Interviewer: A proline on a target helix stands out at this site, with several binder side chains gathered around it. The target is Staphylococcus shikimate kinase: MKSIQVPIILVGFMGTGKTTVGKYLSDLYNLSYVDLDNFIEVNECKSIPNIFNDIGEKGFRSLETRYLKSCLNTFDIISTGGGIIEDTNSLKLLKNQKHVVWLDCDIEIIFKRVKNDSHRPNAKSKNLNQLDALYSSRLSRYNEIAFMKVDSAQSVSEICTLIKTKLLSD

The starting design is an 84-residue minibinder: QSIEEALESLFEEFDDLFENYKESGDEDEFFQALLNELFKDGFFKDIDPGDLILLVDFIANFFERYGLSEEAADEFWERFLYYF

In silico complex, binder last:
């Protein structure tokens, strides 16, 4: 019987359930799990907002790359922040990995439904457009590194079954 | 915890932070405190897209309710997007 090859790296935009899926896979298959953002906060003894405030985005992305490299050598399952692909060095690290799983939900479809709802007078279409633009700007980079893409609008159990099946078949 | 319960709790914390801001006048410290509150326990980090829309509405309504300028709201929103 073939064993699940590790590490498995979960990427995708905010709201795609990376942490939930990662924990479920960890429990189901007895694999170690880390959330990269949490790992950074624990090891820096500082929240990510405070790290950004202290050293800026470029500083944070450099720190994120160093911790990503450490986690890749230490843990079986790694969930990442949505911006992990923004830094070229992190992108290079992920391109060298076999099993990057992209969890995706097309937020543009969901946001369009809300923006077209005439009885929501306080909806901020400007802010939703900014989120959609950010999402759209990242799609090619997630696609570039992904071993597989999974629709996050399924149950966690179904998502984990698809991941296991793909890993064992290839 | 439901999104409604999380937003109710967040409103209470945001309201307290606004009271501090009224005394200090320090907008950067205020925004920093709001961001720390949003991300302190990870709940809003893994929020699904439908609930994210409710969070966006919540933030916009908070700024409007307390008479904060559209420029302040835009600046906060720009910082908020860095965490995606």
């Amino acid at each position: 019987m073939k064993s699940i090859q590790v590490p498995i790296i979960l990427v995708g935009f905010m709201g795609t359930g990376k942490t939930t899926v990662g924990k479920y896979l960890s429990d189901l298959y007895n694999l170690s799990y880390v959330d990269l953002d949490n790992f950074i906060e624990v090891n820096e003894c500082k929240s990510i907002p405070n790290i950004f405030n202290d050293i800026g985005e470029k500083g944070f992305r450099s720190l994120e790359t160093r911790y990503l490299k450490s986690c890749l050598n230490t843990f079986d399952i790694i969930s990442t922040g949505g911006g992990i692909i923004e830094d070229t060095n992190s992108l290079k690290l992920l391109k060298n990995q076999k099993h990057v799983v992209w969890l995706d939900c097309d937020i543009e479809i969901i946001f369009k439904r809300v923006k077209n709802d005439s009885h929501r007078p306080n909806a901020k279409s400007k802010n939703l457009n900014q989120l959609d633009a950010l999402y759209s700007s990242r799609l090619s980079r997630y696609n570039e590194i992904a071993f597989m893409k999974v629709d996050s609008a399924q149950s966690v159990s179904e998502i984990c079954t698809l991941i296991k099946t793909k890993l064992l078949s290839d | 915890q439901s999104i409604e319960e999380a937003l109710e709790s967040l409103f209470e914390e945001f309201d307290d932070l606004f009271e501090n801001y009224k005394e200090s006048g320090d907008e950067d410290e205020f925004f920093q405190a709001l961001l720390n509150e949003l991300f302190k326990d990870g709940f809003f980090k893994d929020i699904d897209p439908g609930d994210l829309i409710l969070l966006v509405d919540f933030i916009a309504n908070f700024f409007e309710r307390y008479g904060l300028s559209e420029e302040a709201a835009d600046e906060f929103w720009e910082r908020f997007l860095y965490y995606f």

What is the evidence for how they fit together?

Designer: Every structure and binding effect here is predicted, and none is measured. Each candidate alters the baseline, the best design so far. Substituted residues are always the binder's, and the partners they touch are the target's.

Interviewer: What happens with Val56Tyr and Leu81Lys?

Designer: Val56, in binder helix 3, touches Lys124 and Leu128, while Leu81, in helix 4, touches Gln130 and Leu131. The candidate ranks worse. Tyrosine meets Asn127 instead, and lysine meets Leu134. Both original leucine contacts disappear, so either substitution could be responsible.

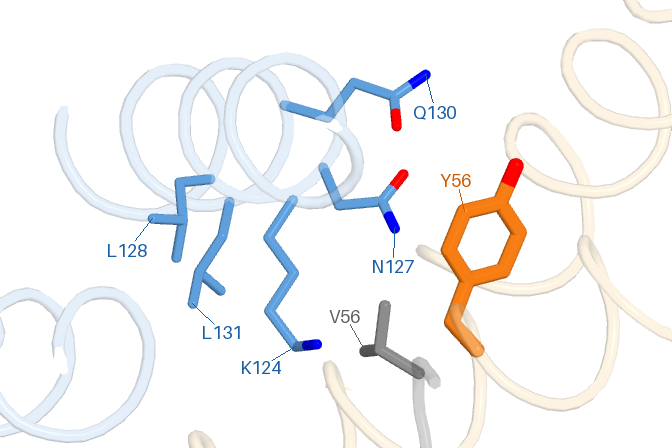
Val56Tyr near target Lys124, Asn127 and Leu128, with the old side chain gray, the new one orange and target residues blue. In every panel, a dashed line is a polar contact in that particular model; only those that persist from model to model count as bonds in the text.

Interviewer: And Leu54Asp with Asp57Trp?

Designer: In helix 3, Leu54 has no stable partner and Asp57 forms a salt bridge with Arg120. The pair is predicted to be harmless, leaving the baseline unchanged. Asp54 finds no partner either, while tryptophan lies against Arg120, Pro121 and Lys124, perhaps offsetting the lost bridge.

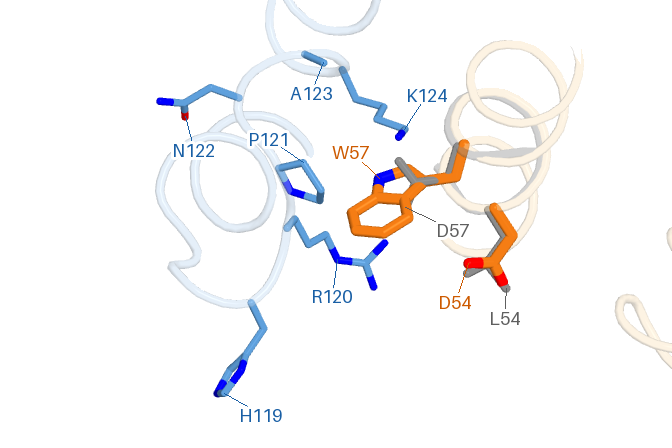
Asp57Trp and Leu54Asp beside target residues His119 to Lys124.

Interviewer: How about Asp46Asn and Phe84His?

Designer: Asp46, in a loop, hydrogen-bonds to Thr20 and the Gly17 backbone. The terminal Phe84 touches Phe13, Met14 and Leu131. This candidate is predicted to be harmful. Asparagine bonds to Thr19 instead, and histidine keeps Met14 but loses Phe13, Leu131 and a backbone bond to Gly82. Either disturbance might explain it.

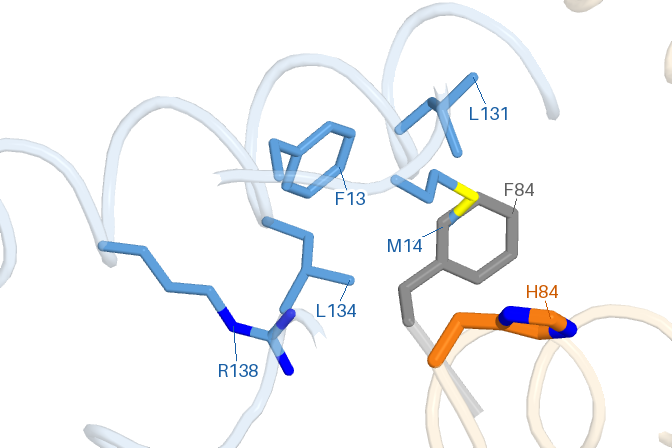
Phe84His among target Phe13, Met14, Leu131 and Arg138.

Interviewer: What does Gly50Tyr do?

Designer: Gly50, in helix 3, makes no lasting contact. The substitution ranks better and enters the baseline. Tyrosine rests on Ile110 and hydrogen-bonds to Arg113, probably covering surface that glycine leaves bare. It may also steady the helix.

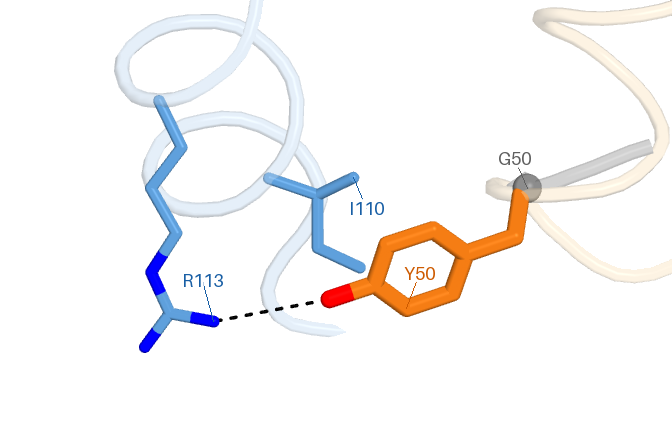
Gly50Tyr with target Ile110 and Arg113.

Interviewer: And Phe39Ile with Leu81Glu?

Designer: Phe39, in helix 2, touches that prominent target proline, Pro49, and Leu81 touches Gln130 and Leu131. The pair ranks worse. Isoleucine keeps the proline, but glutamate shifts to Leu134, and binder Tyr83 loses target Phe52. Charge may suit position 81 poorly, though neither charged variant appears alone.

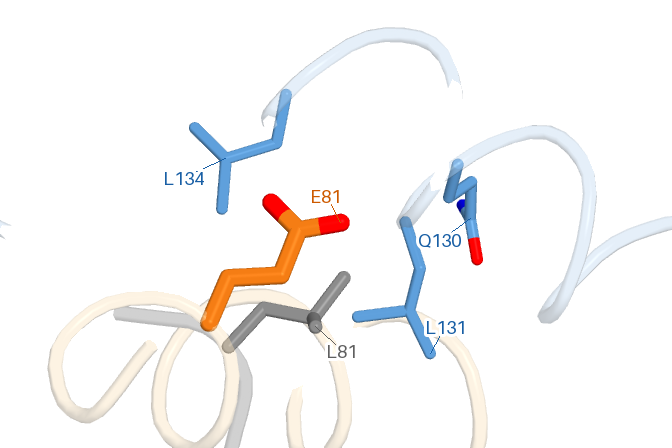
Leu81Glu near target Gln130, Leu131 and Leu134.

Interviewer: What about Leu35Phe and Tyr82Leu?

Designer: Leu35, in helix 2, meets target Pro49, and Tyr82, in helix 4, meets Phe52 and Glu57. Together they are predicted to be helpful, and both carry forward. The new side chains keep the same partners, so the contacts don't explain the gain.

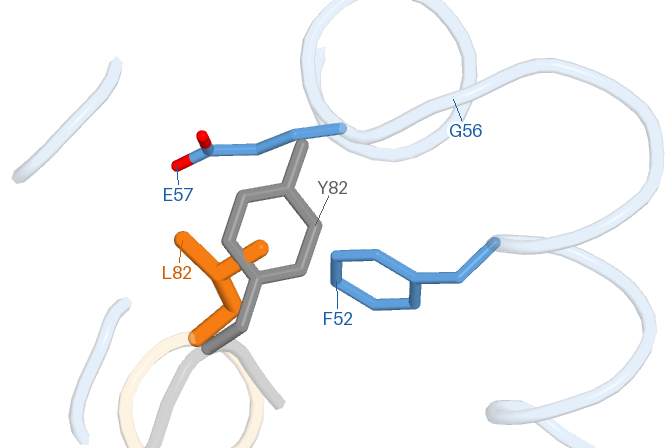
Tyr82Leu beside target Phe52, Gly56 and Glu57.

Interviewer: What comes of Phe84Ala?

Designer: Phe84 sits against Phe13, Met14 and Leu131, with its backbone bonded to Arg138. The candidate ranks about the same and isn't adopted. Alanine keeps only Met14, suggesting the ring is dispensable despite its contacts.

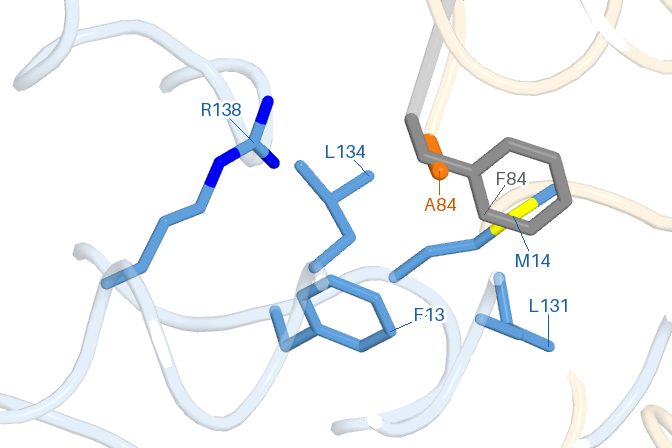
Phe84Ala among target Phe13, Met14, Leu131 and Arg138.

Interviewer: And Ile53Val with Ala60Glu?

Designer: In helix 3, Ile53 touches Ile110, Phe111, Val114 and Leu128, while Ala60 only grazes Lys124 and Asn127. This ranks better and becomes the baseline. Valine retains all but Ile110. Glutamate lies along Ala123 and Lys124, hydrogen-bonding to the Lys124 backbone and to Asn127. The gain could reflect those bonds or an easier fit for valine.

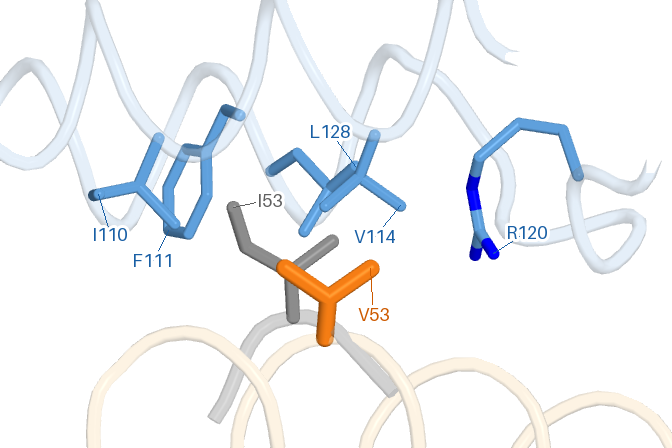
Ile53Val with target Ile110, Phe111, Val114 and Leu128.

Interviewer: How do Gln32Leu and Phe39Trp fare?

Designer: Gln32, in helix 2, hydrogen-bonds to Asn50 and the target Pro49 backbone, and touches Asn53. Phe39 touches Ile48 and Pro49. The pair is predicted to be helpful and joins the baseline. Leucine lies against glutamine's former partners without the bonds. Tryptophan adds Asp37 and Glu41, hydrogen-bonding to the latter. Its larger ring and NH group plausibly suit a hydrophobic patch with an acidic edge, but its effect isn't isolated.

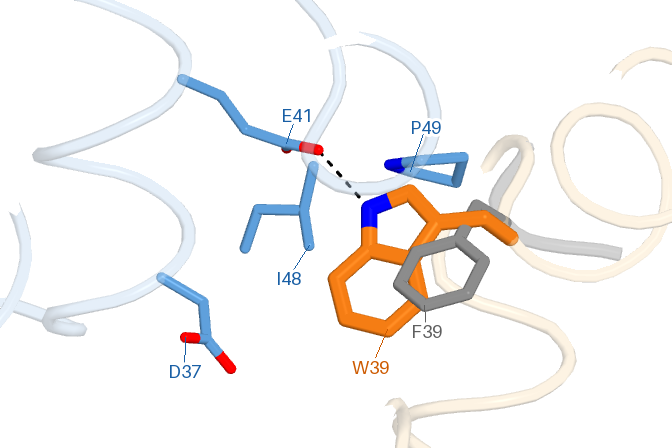
Phe39Trp beside target Asp37, Glu41, Ile48 and Pro49.

Interviewer: What about Glu60Ser?

Designer: Glu60 touches Ala123 and bonds to Lys124 and Asn127. Serine is predicted to be harmless, and the baseline stays. It merely touches Lys124, which suggests glutamate's hydrogen bonds contribute little.

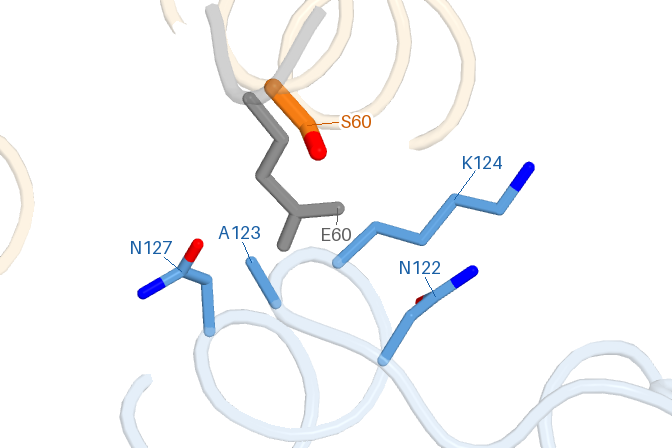
Glu60Ser near target Ala123, Lys124 and Asn127.

Interviewer: And Tyr50Lys with Leu82His?

Designer: Tyr50 now contacts Ile110 and Val114, and Leu82 contacts Phe52 and Glu57. The candidate ranks about level and isn't kept. Lysine just brushes Ile110, while histidine retains both partners and adds a backbone bond to Arg61. The effects may cancel, or position 50 may mainly benefit from a better helix former than glycine.

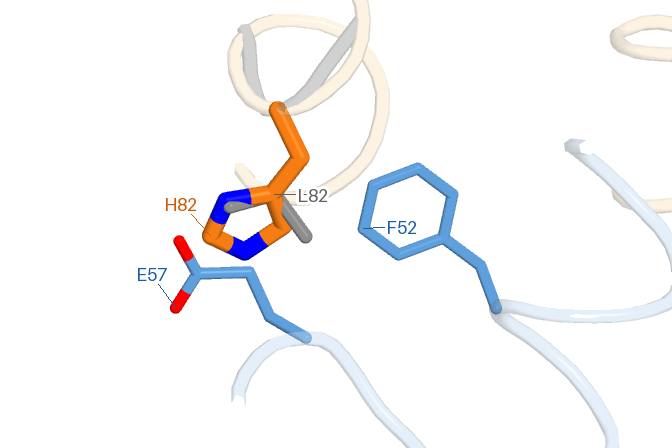
Leu82His with target Phe52 and Glu57.

Interviewer: What follows from Leu32Asn and Glu60Ala?

Designer: Leu32 covers target Pro49, Asn50 and Asn53, and Glu60 reaches Ala123, Lys124 and Asn127. The pair is predicted to be harmless, so the baseline stands. Asparagine bonds to Asn50 and touches Asn53, while alanine hardly reaches the target. This hints that Trp39 and Val53 matter more in their respective pairs.

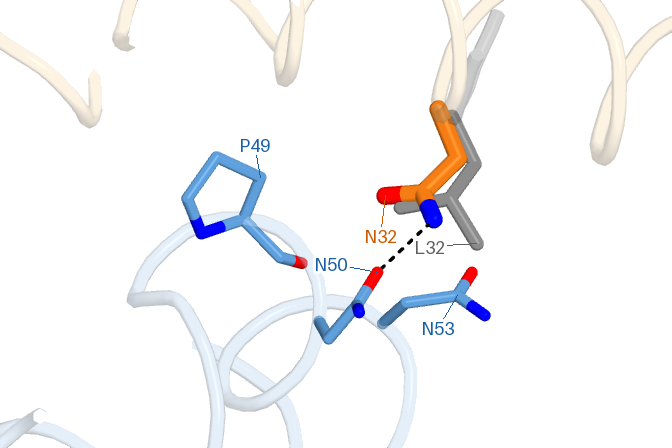
Leu32Asn beside target Pro49, Asn50 and Asn53.

Interviewer: And Pro49Met with Leu54Asp?

Designer: The binder's own Pro49, in helix 3, touches Gly15 and Ile110, and Leu54 still lacks a partner. The ranking hardly moves, and neither carries forward. Methionine adds Cys105 and Ile107, and aspartate forms a salt bridge with Arg120. The cost of ordering methionine and stripping water from charges may offset these additions.

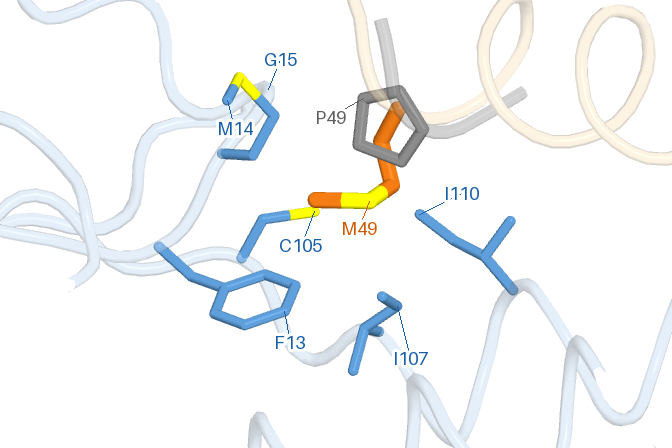
Pro49Met among target Gly15, Cys105, Ile107 and Ile110.

Interviewer: How about Glu60Ser with Glu70Ser?

Designer: Glu60 bonds to Lys124 and Asn127, and Glu70, in helix 4, forms a salt bridge with Lys126. This ranks alongside the baseline, which stays. Ser60 only skims the target and Ser70 loses contact. Binder Asp74 also pairs with Lys126, possibly making Glu70 redundant.

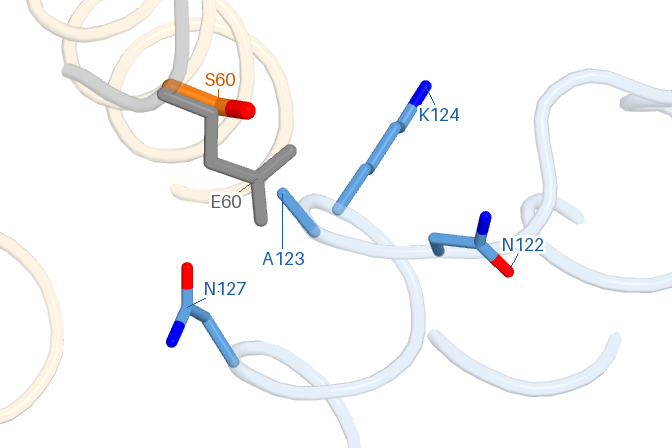
Glu60Ser with target Asn122, Ala123, Lys124 and Asn127.

Interviewer: And Glu60Ser with Trp77Phe?

Designer: Glu60 has those same bonds, and Trp77, in helix 4, touches Asn127. The candidate is predicted to be harmless and isn't adopted. Serine grazes Lys124, while phenylalanine meets Asn127, Gln130 and Leu131, so a smaller ring seems sufficient.

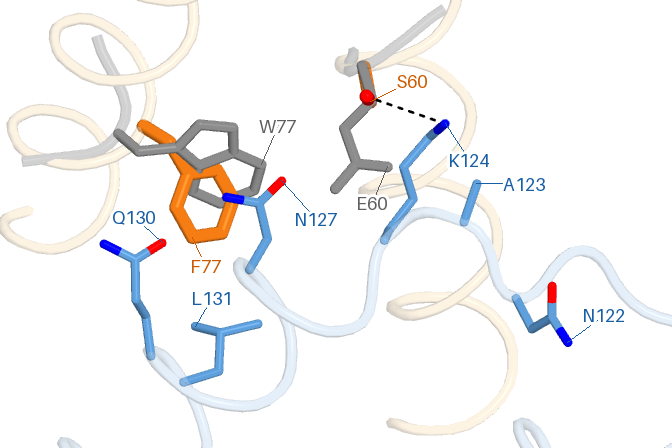
Glu60Ser and Trp77Phe near target Lys124, Asn127, Gln130 and Leu131.

Interviewer: What if Trp77Phe accompanies Phe84Ala?

Designer: Trp77 touches Asn127, and Phe84 now touches Phe13, Met14, Leu131 and Leu134. The result is roughly a tie, so the baseline holds. Phe77 keeps Asn127, and alanine loses both leucines. Binder Phe80 and Leu81 pick them up, which may compensate.

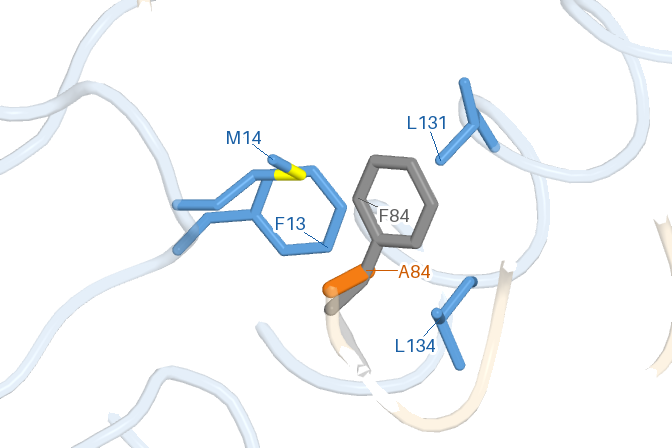
Phe84Ala beside target Phe13, Met14, Leu131 and Leu134.

Interviewer: And Leu17Ala with Phe84Ala?

Designer: Leu17, in helix 1, has no regular target contact, and Phe84 has the partners just described. The pair is predicted to be harmless, with neither retained. Ala17 stays out of contact, and Ala84 keeps Phe13, Met14 and the backbone bond to Arg138. Binder Phe80 and Leu81 again appear to cover for the ring.

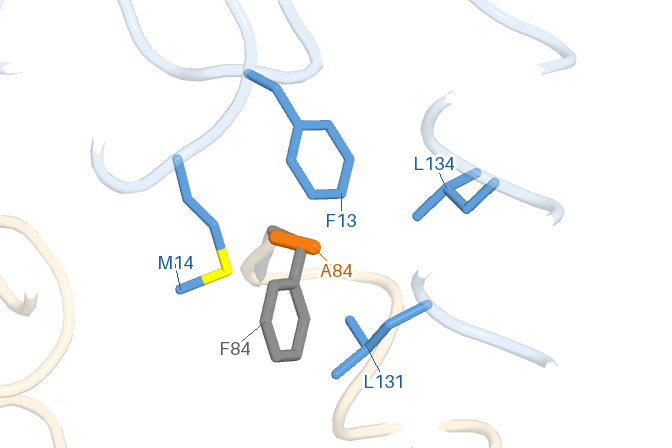
Phe84Ala with target Phe13, Met14, Leu131 and Leu134.

Interviewer: What does Val56Met do?

Designer: Val56 rests against Leu128. The substitution is predicted to be harmful. Methionine trades Leu128 for Asn127, as tyrosine does, and binder Val53 loses target Phe111. Larger side chains probably fit poorly here and displace their neighbors.

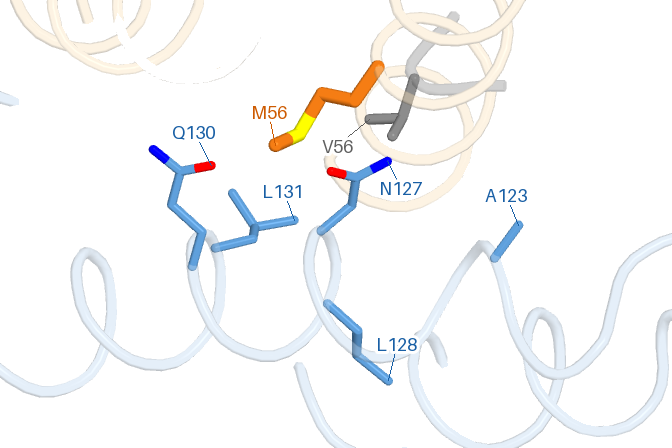
Val56Met near target Asn127, Leu128 and Leu131.

Interviewer: Which design ranks best overall?

Designer: The one carrying Gln32Leu, Leu35Phe, Phe39Trp, Gly50Tyr, Ile53Val, Ala60Glu and Tyr82Leu. It ranks far better than the start, with a confidently predicted interface: QSIEEALESLFEEFDDLFENYKESGDEDEFFLALFNELWKDGFFKDIDPYDLVLLVDFIENFFERYGLSEEAADEFWERFLLYF

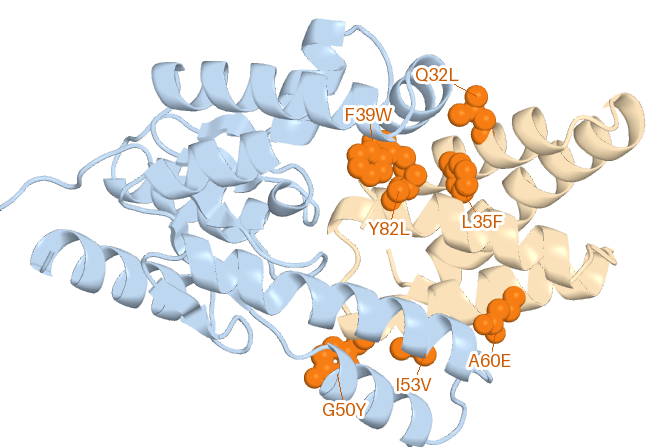
The final complex, with the target pale blue, the binder pale orange and side chains that differ from the start as orange spheres.

Interviewer: So what does this target want from a binder?

Designer: The predictions favor well-fitted hydrophobic contact in two regions. Around target Ile48, Pro49 and Phe52, the binder presents Phe35, Trp39, Leu82 and Tyr83, with Trp39 and Asn36 hydrogen-bonding to the polar rim. Their individual contributions remain unseparated.

Across target Ile110, Phe111, Val114, Leu128 and Leu131, the predictions favor tyrosine over glycine at binder position 50, compact valines at 53 and 56, and leucine at 81. Binder positions 32, 60, 70 and 77 look tolerant, and 84 accepts alanine.

They argue against bulk at 56 and, less certainly, charge at 81, and they disfavor combining Asp46Asn with Phe84His. Extra polar bonds at the edge of the site bring no reliable predicted gain.